# Redesigning a nanobody against an F420-dependent NADP oxidoreductase

The target was a coenzyme F420-dependent NADP oxidoreductase from Actinomycetes, or possibly one domain of it: MVVDATNPINETYSDLAITGTSGAEAVQQAVGAVPVVKAFNTVFASRYAAPTENGQPLQLLLAGDDADARARVAELATSLGFAPLDAGGLRLARSLEEIAFLNITLNATKGWAWQSAFQLVGPTA

The starting binder was a 125-residue nanobody: QVQLVESGGGSVQAGGSLRLSCAASGSTSSPFLYGWFRQAPGKEREGVAALRAYDLATYYADSVKGRFTVSLDNAKNTVYLQMNSLKPEDTALYYCAATRRMIGVKDFFKNAEYWGQGTQVTVSA

This is the structural model for those sequences.
Amino acid sequence: MVVDATNPINETYSDLAITGTSGAEAVQQAVGAVPVVKAFNTVFASRYAAPTENGQPLQLLLAGDDADARARVAELATSLGFAPLDAGGLRLARSLEEIAFLNITLNATKGWAWQSAFQLVGPTA
Amino acid sequence: QVQLVESGGGSVQAGGSLRLSCAASGSTSSPFLYGWFRQAPGKEREGVAALRAYDLATYYADSVKGRFTVSLDNAKNTVYLQMNSLKPEDTALYYCAATRRMIGVKDFFKNAEYWGQGTQVTVSA
Repeated sequence: MVVDATNPINETYSDLAITGTSGAEAVQQAVGAVPVVKAFNTVFASRYAAPTENGQPLQLLLAGDDADARARVAELATSLGFAPLDAGGLRLARSLEEIAFLNITLNATKGWAWQSAFQLVGPTA
Repeated sequence: QVQLVESGGGSVQAGGSLRLSCAASGSTSSPFLYGWFRQAPGKEREGVAALRAYDLATYYADSVKGRFTVSLDNAKNTVYLQMNSLKPEDTALYYCAATRRMIGVKDFFKNAEYWGQGTQVTVSA
């Protein structure tokens, strides 16, 4: 399988590089039958060593069309200390790329230190 | 705002290694990109390596690819350049540089925002 952890943003950082689809969907088209999972793109590198906030694991959003591939990536995310959040089909990779772009943009425009994370606050269980 | 202080330069024989350090201070905002430039005698200053803060993505000039490694220690706000398999043509004044602007590496290599004083690297045959 291929795990797409990239954030495909244009060279001026004004938008995502691809509109109407996603980078992950483009990778899926290029690799054919190989399962693609979008994951790890929504969390800044600074958080991977200790992926917790207020005693709770940071959520790690993931999306892909192959359920077994999503489950394997969720196991990896759990082993790293994240709370995996399975968004379902690869169509949602656009949303994962937009969430990451928003977080990047907020840090750049607000002058933050690249440590912020979006967390879906419940009820979620 | 951002202050950059290089260290670790010196003289080494061809085939040797050096590790340059660049400590960033003076602002609560972390740079968007860090990089290393060099200027050999009689030459224009050139970009050598760059690192993006939010995902630690790296870029290298073709002349150093596979020999040099840029890395970041977020806790210390320190960027490193590990230089291996050094050649006499690597002899130059090496500068640490950074920007807080959301720009691509190509534009960063043309016009970085903050500069260190430079540290001399001399590689003898």

The site combined target loops, carrying Y13, F44, G111 and W114, with the helical residues A45, I104 and A108. In the binder's first recognition loop, CDR1, S29 lay against target G111, P31 made a backbone hydrogen bond to target W114, and F32 met target Y13 and W114. In CDR2, R52 hydrogen-bonded to target Y13, Y54 nestled among target F44, I104 and W114, and both Y54 and L56 touched target A45. In CDR3, M102 rested on target Y13 and A108.

Residues are numbered sequentially along each chain, without an antibody numbering scheme. Each variant was made from the best design so far, called the parent. All structures and binding changes were computed, and none was checked by experiment.

1. With F32R, the target was predicted to be held far more weakly. The parent's F32 lay against two aromatic target residues, Y13 and W114, whereas the arginine variant could not be placed reliably. A charged side chain probably suited those rings poorly, and the starting design remained the parent.

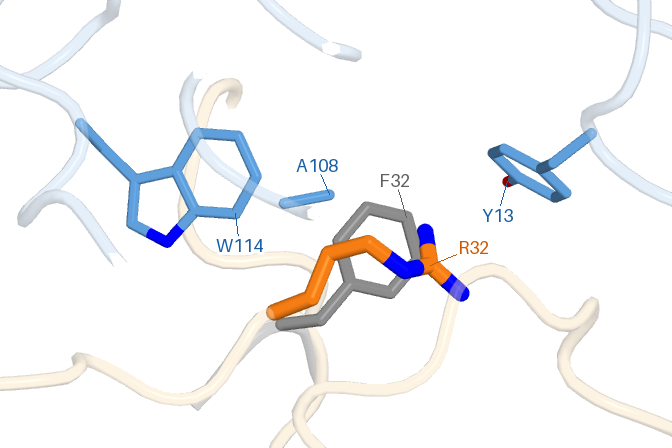
F32R beside target Y13, A108 and W114, with the old side chain in gray, the new one in orange and target residues in blue. Dashes in these pictures mark polar contacts in a single prediction; only those that persist from model to model count as bonds in the text.

2. The thing to know about D107L is that it greatly strengthened the predicted interaction. In CDR3, D107 had made no lasting contact, but leucine leaned on target E11 and formed a backbone hydrogen bond to it. Binder K106 also gained a backbone bond to E11, and binder Y54 gained packing and a hydrogen bond with target Y13. Removing a negative charge may have let the loop approach the glutamate. This variant became the parent.

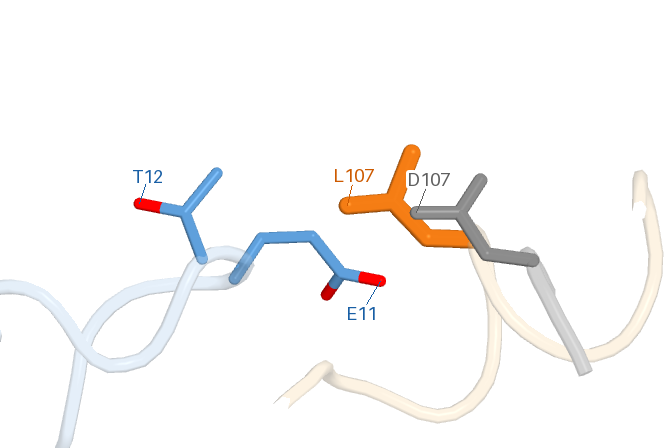
D107L with target E11 and T12.

3. Summary for K106N: a neutral change in predicted binding. Asparagine kept this CDR3 position's backbone hydrogen bond to target E11 and added some packing there. A backbone bond need not depend on the side chain, which may explain why the lysine was dispensable. The swap was not kept.

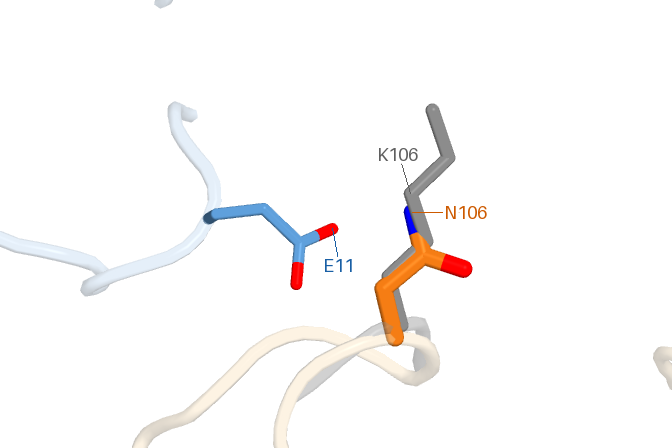
K106N with target E11.

4. In the modelled complex, Y54R/G104L sharply reduced affinity. Binder Y54 had sat among target Y13, F44, I104 and W114, while binder G104 in CDR3 had bonded backbone to backbone with target E11. No dependable binding arrangement remained. Charge in the hydrophobic cluster or bulk at the glycine could each have been responsible, and both swaps were dropped.

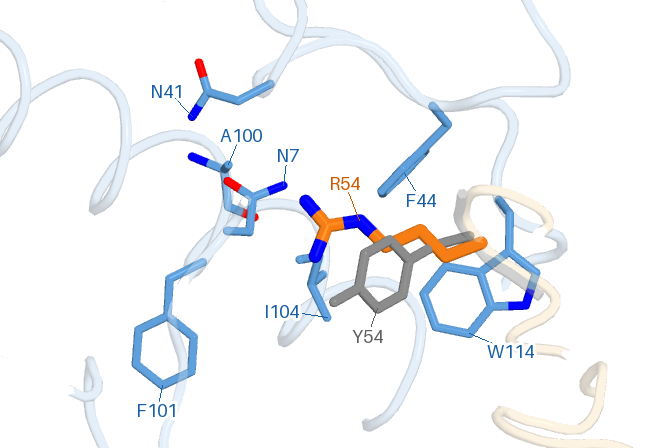
Y54R laid onto the parent's pose, with target residues including F44, I104 and W114.

5. Predicted binding after P31V/A53I/L56Y/K106N was better than the parent's. V31 preserved the backbone hydrogen bond to target W114, I53 put a larger hydrophobic group against that same tryptophan, and Y56 took over the contact with target A45. N106 added packing and another hydrogen bond to target E11. Because K106N alone had been neutral, the gain probably involved the other swaps, though none was isolated. All four were carried into the new parent.

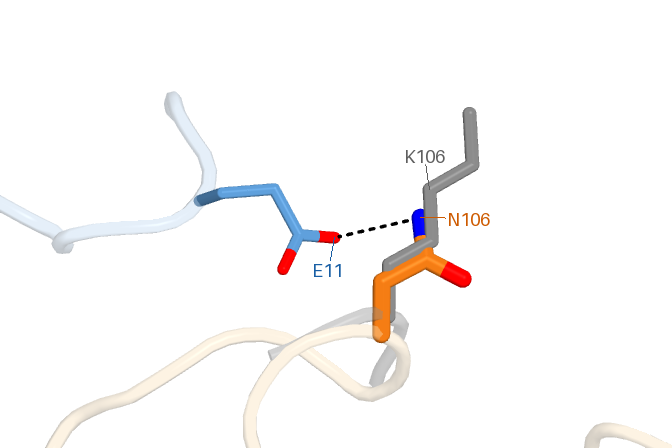
The K106N swap of this variant, beside target E11.

6. With R101G, the target was expected to be held about as tightly as before. Neither residue at this CDR3 position made a steady contact, so the long, charged side chain apparently contributed little. The parent stayed unchanged.

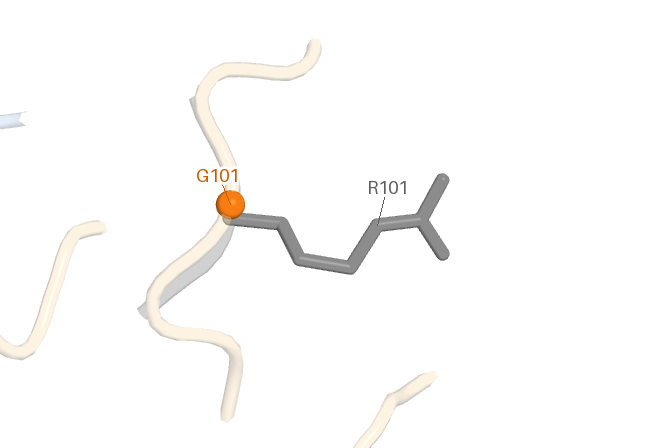
R101G, with no target residue close enough to be drawn.

7. The thing to know about S29K/D55E is that it left predicted binding essentially alone. Lysine lay against target A113 as serine had, and glutamate in CDR2 only grazed target A45, like the aspartate before it. Binder Y56 lost its contact with A45 at no evident net cost. Neither swap was retained.

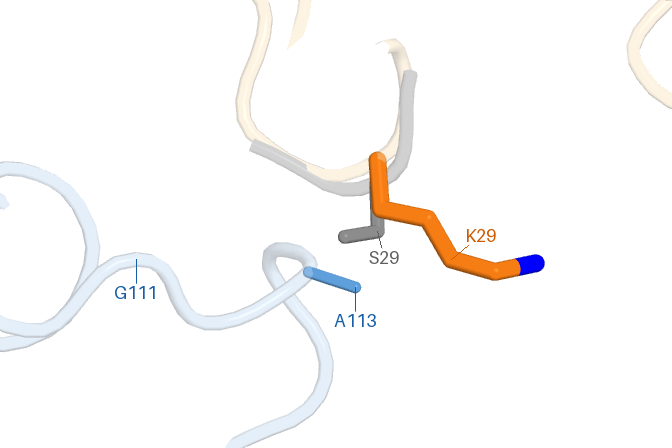
S29K with target G111 and A113.

8. Summary for S29N/G104S/N106D/L107T: a predicted setback. N29 still touched target A113, but binder positions 104, 106 and 107 all lost their hydrogen bonds to target E11. Binder Y54 also let go of target Y13, and binder M102 of target T105. The losses pointed toward the CDR3 swaps, perhaps through repulsion between aspartate and glutamate or an altered loop shape. The parent was kept.

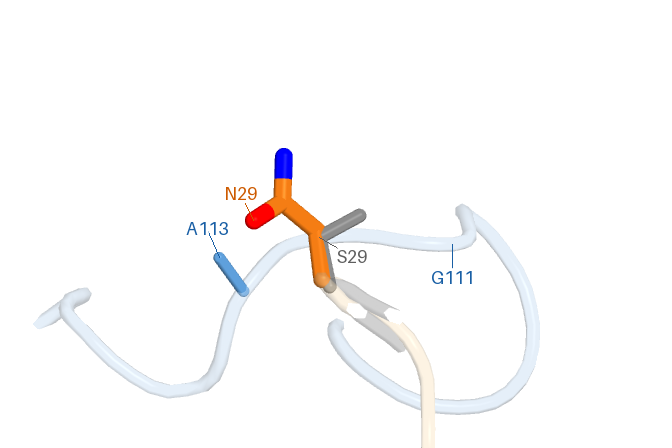
S29N with target G111 and A113.

9. For the modelled complex, S29H/I53T/Y54L/I103H was a strongly affinity-reducing change. In the parent, I53 had covered target W114 and Y54 had filled the neighboring cluster, while S29 touched target A113 and I103 only brushed target E11 and Y13. The variant had no trustworthy placement and was discarded. Losing hydrophobic and aromatic surface from CDR2 was a plausible cause, but the swaps could not be separated.

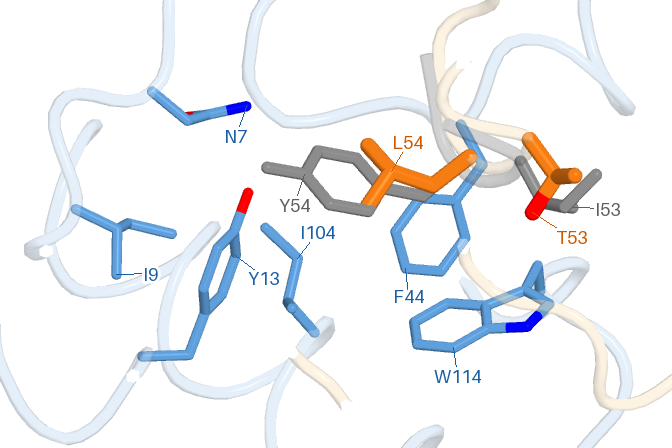
Y54L and I53T with target residues including Y13, F44, I104 and W114.

10. Predicted binding after Y54P/Y56G/I103L/G104D was far worse than the parent's. The swaps removed both CDR2 tyrosines, from the cluster around target W114 and from target A45, and put an acid where binder G104 had bonded to target E11. Proline might also have distorted the backbone pairing with A45. With no reliable structure for the variant, these remained guesses, and nothing was carried forward.

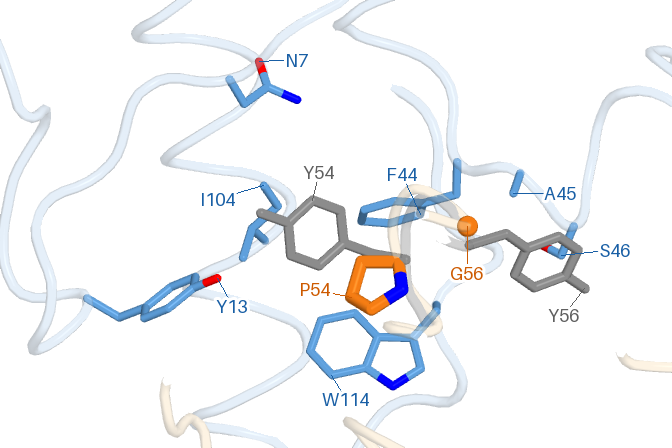
Y54P and Y56G with target residues including Y13, F44, A45, I104 and W114.

11. With S30L/R52K/Y54D/L107I, the target was predicted to be held much more weakly. The parent's S30 had touched target G111, its R52 and Y54 had hydrogen-bonded to target Y13, and its L107 had engaged target E11. No convincing complex emerged, and the variant was dropped. A short acid in Y54's hydrophobic surroundings looked the harshest change, although the others may have contributed.

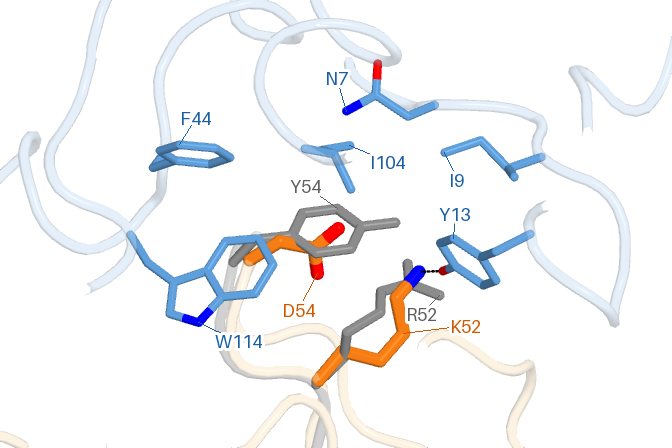
Y54D and R52K with target residues including Y13, F44, I104 and W114.

12. The thing to know about M102W is that it weakened the computed interaction. Methionine had fitted against target Y13, T105 and A108. Tryptophan kept Y13 and A108 but traded T105 for T109, a turn along the helix, and binder V31 lost its backbone bond to target W114. The rigid ring may have nudged the binder out of position, so methionine stayed.

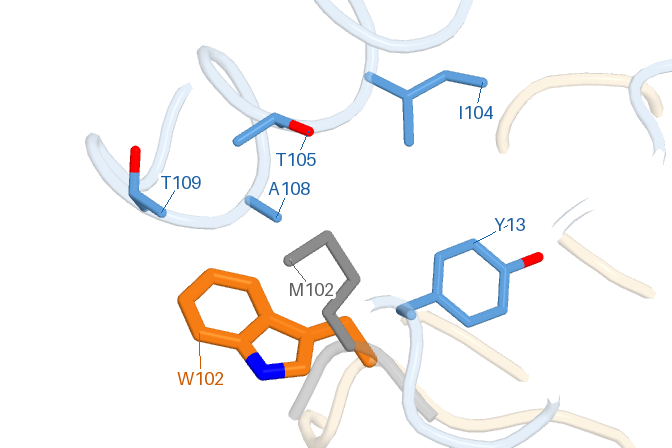
M102W with target Y13, I104, T105, A108 and T109.

13. Summary for S29I/M102W: a setback in predicted binding. Isoleucine kept the contact with target A113, while tryptophan again shifted from target T105 to T109 and binder V31 again lost its bond to target W114. This echoed M102W alone, suggesting that the tryptophan was responsible and S29I offered no rescue. Neither was kept.

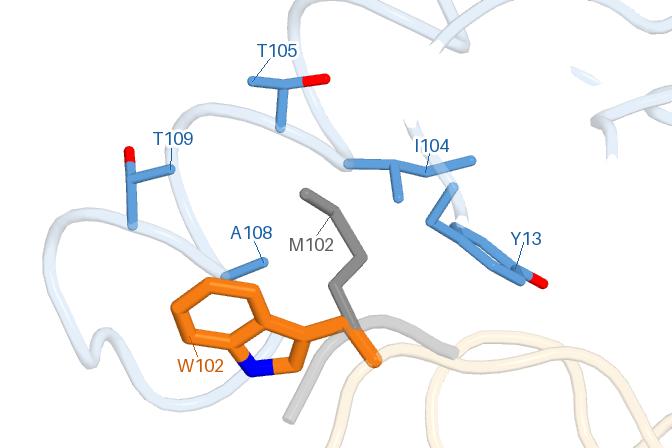
The M102W swap of this variant, with target Y13, I104, T105, A108 and T109.

14. In the modelled complex, R100K was affinity-neutral. The swap preserved a positive charge at a CDR3 position where neither side chain consistently reached the target. The parent remained as it was.

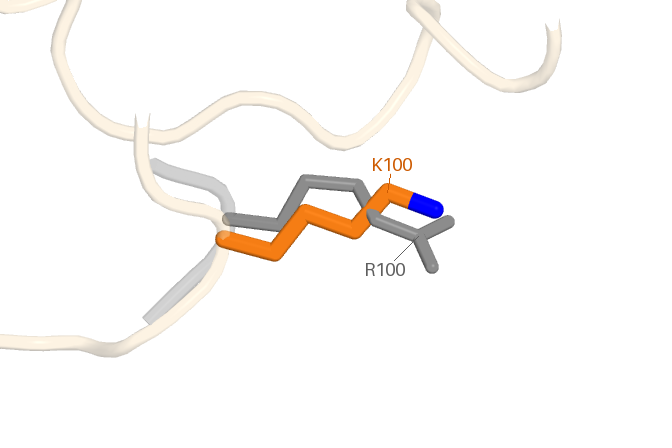
R100K, with no target residue near enough to show.

15. Predicted binding after S29M/V31Q/Y56H/N106E was worse than the parent's. M29 exchanged a contact with target A113 for a backbone bond to target W114, Q31 kept its own bond to W114, and H56 still met target A45. E106, however, lost the hydrogen bonds to target E11 and brought a negative charge close to it. Repulsion was the likeliest explanation, though it was not tested alone, and the variant was set aside.

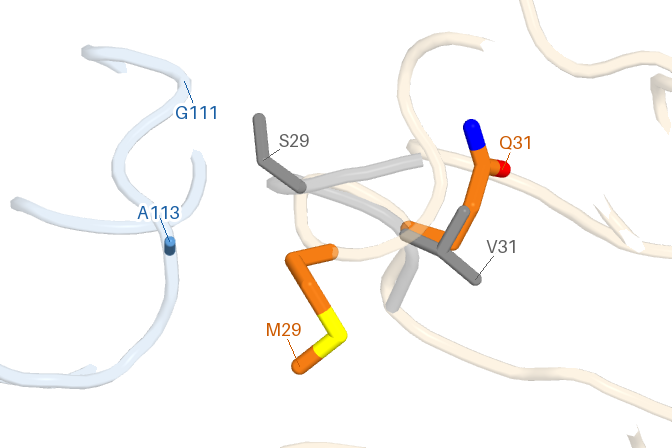
S29M and V31Q with target G111 and A113.

16. With Y54M/Y56I, the target was expected to be held far more weakly. M54 still contacted target F44, I104 and W114 and paired with the backbone of target A45, but lost both the packing and the hydrogen bond with target Y13. I56 scarcely reached A45, and binder N106 lost its backbone bond to target E11. A new contact between binder M102 and target I104 did not compensate. Hydrophobic bulk alone seemed a poor substitute for the two tyrosines, which both stayed.

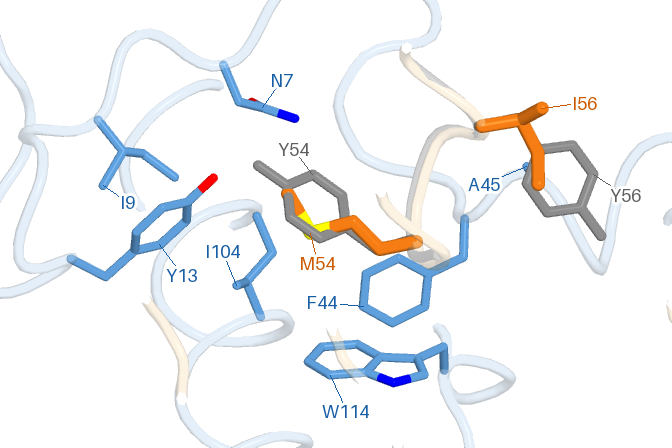
Y54M and Y56I with target residues including Y13, F44, A45, I104 and W114.

17. The thing to know about Y34M/R100K is that it strengthened the predicted interaction. Neither position touched the target steadily before or after, and binder N106 lost its backbone bond to target E11, so the contacts did not explain the gain. Since R100K alone had been neutral on the same parent, Y34M in CDR1 was the likely source, by itself or together with the lysine. Both swaps were kept.

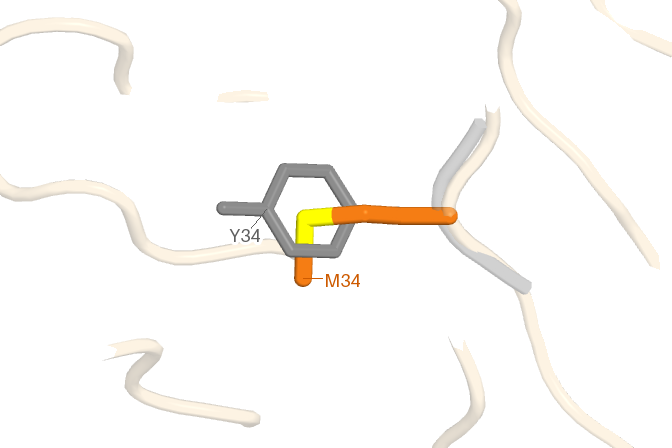
Y34M, with no target residue close enough to be drawn.

The best design carried P31V/Y34M/A53I/L56Y/R100K/K106N/D107L. It was predicted to bind far better than the starting nanobody, with a confidently modelled interface.

Its sequence was: QVQLVESGGGSVQAGGSLRLSCAASGSTSSVFLMGWFRQAPGKEREGVAALRIYDYATYYADSVKGRFTVSLDNAKNTVYLQMNSLKPEDTALYYCAATKRMIGVNLFFKNAEYWGQGTQVTVSA

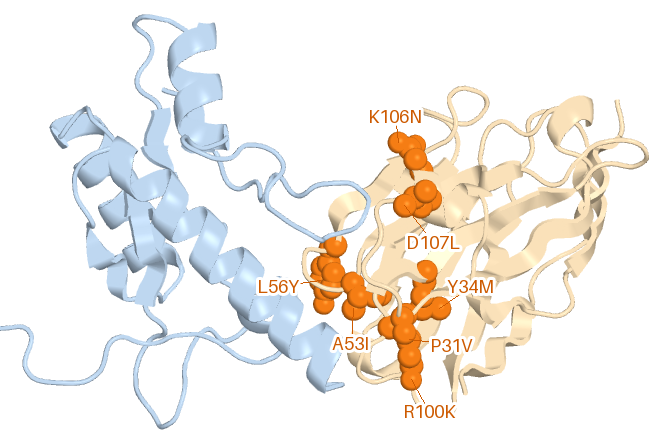
The whole final complex, with the target in pale blue, the binder in pale orange and side chains that differ from the start as orange spheres.

For this target, the predictions favor an aromatic center. Binder F32 and Y54 both lay against target Y13, I104 and W114, and Y54 also reached target F44 and hydrogen-bonded to Y13 and the backbone of A45. Every variant that replaced either ring fared far worse, although Y54 was never swapped alone. Around that center, the best design used R52 to bond to target Y13, V31 and I53 to engage target W114, and Y56 to cover target A45. Against the target helix at T105 and A108, flexible methionine is preferred to tryptophan at binder position 102.

The predictions also favor a CDR3 that can settle against target E11, with glycine at binder position 104, asparagine or lysine at 106, and leucine at 107, the single swap that brought a large gain. Binder positions 29, 55, 100 and 101 tolerated at least some change, and methionine at 34 appeared helpful for reasons the contacts did not reveal. The changes to avoid, on these predictions, are charge in the aromatic center, loss of the tyrosine at 54, a bulky ring at 102, and acidic side chains near target E11.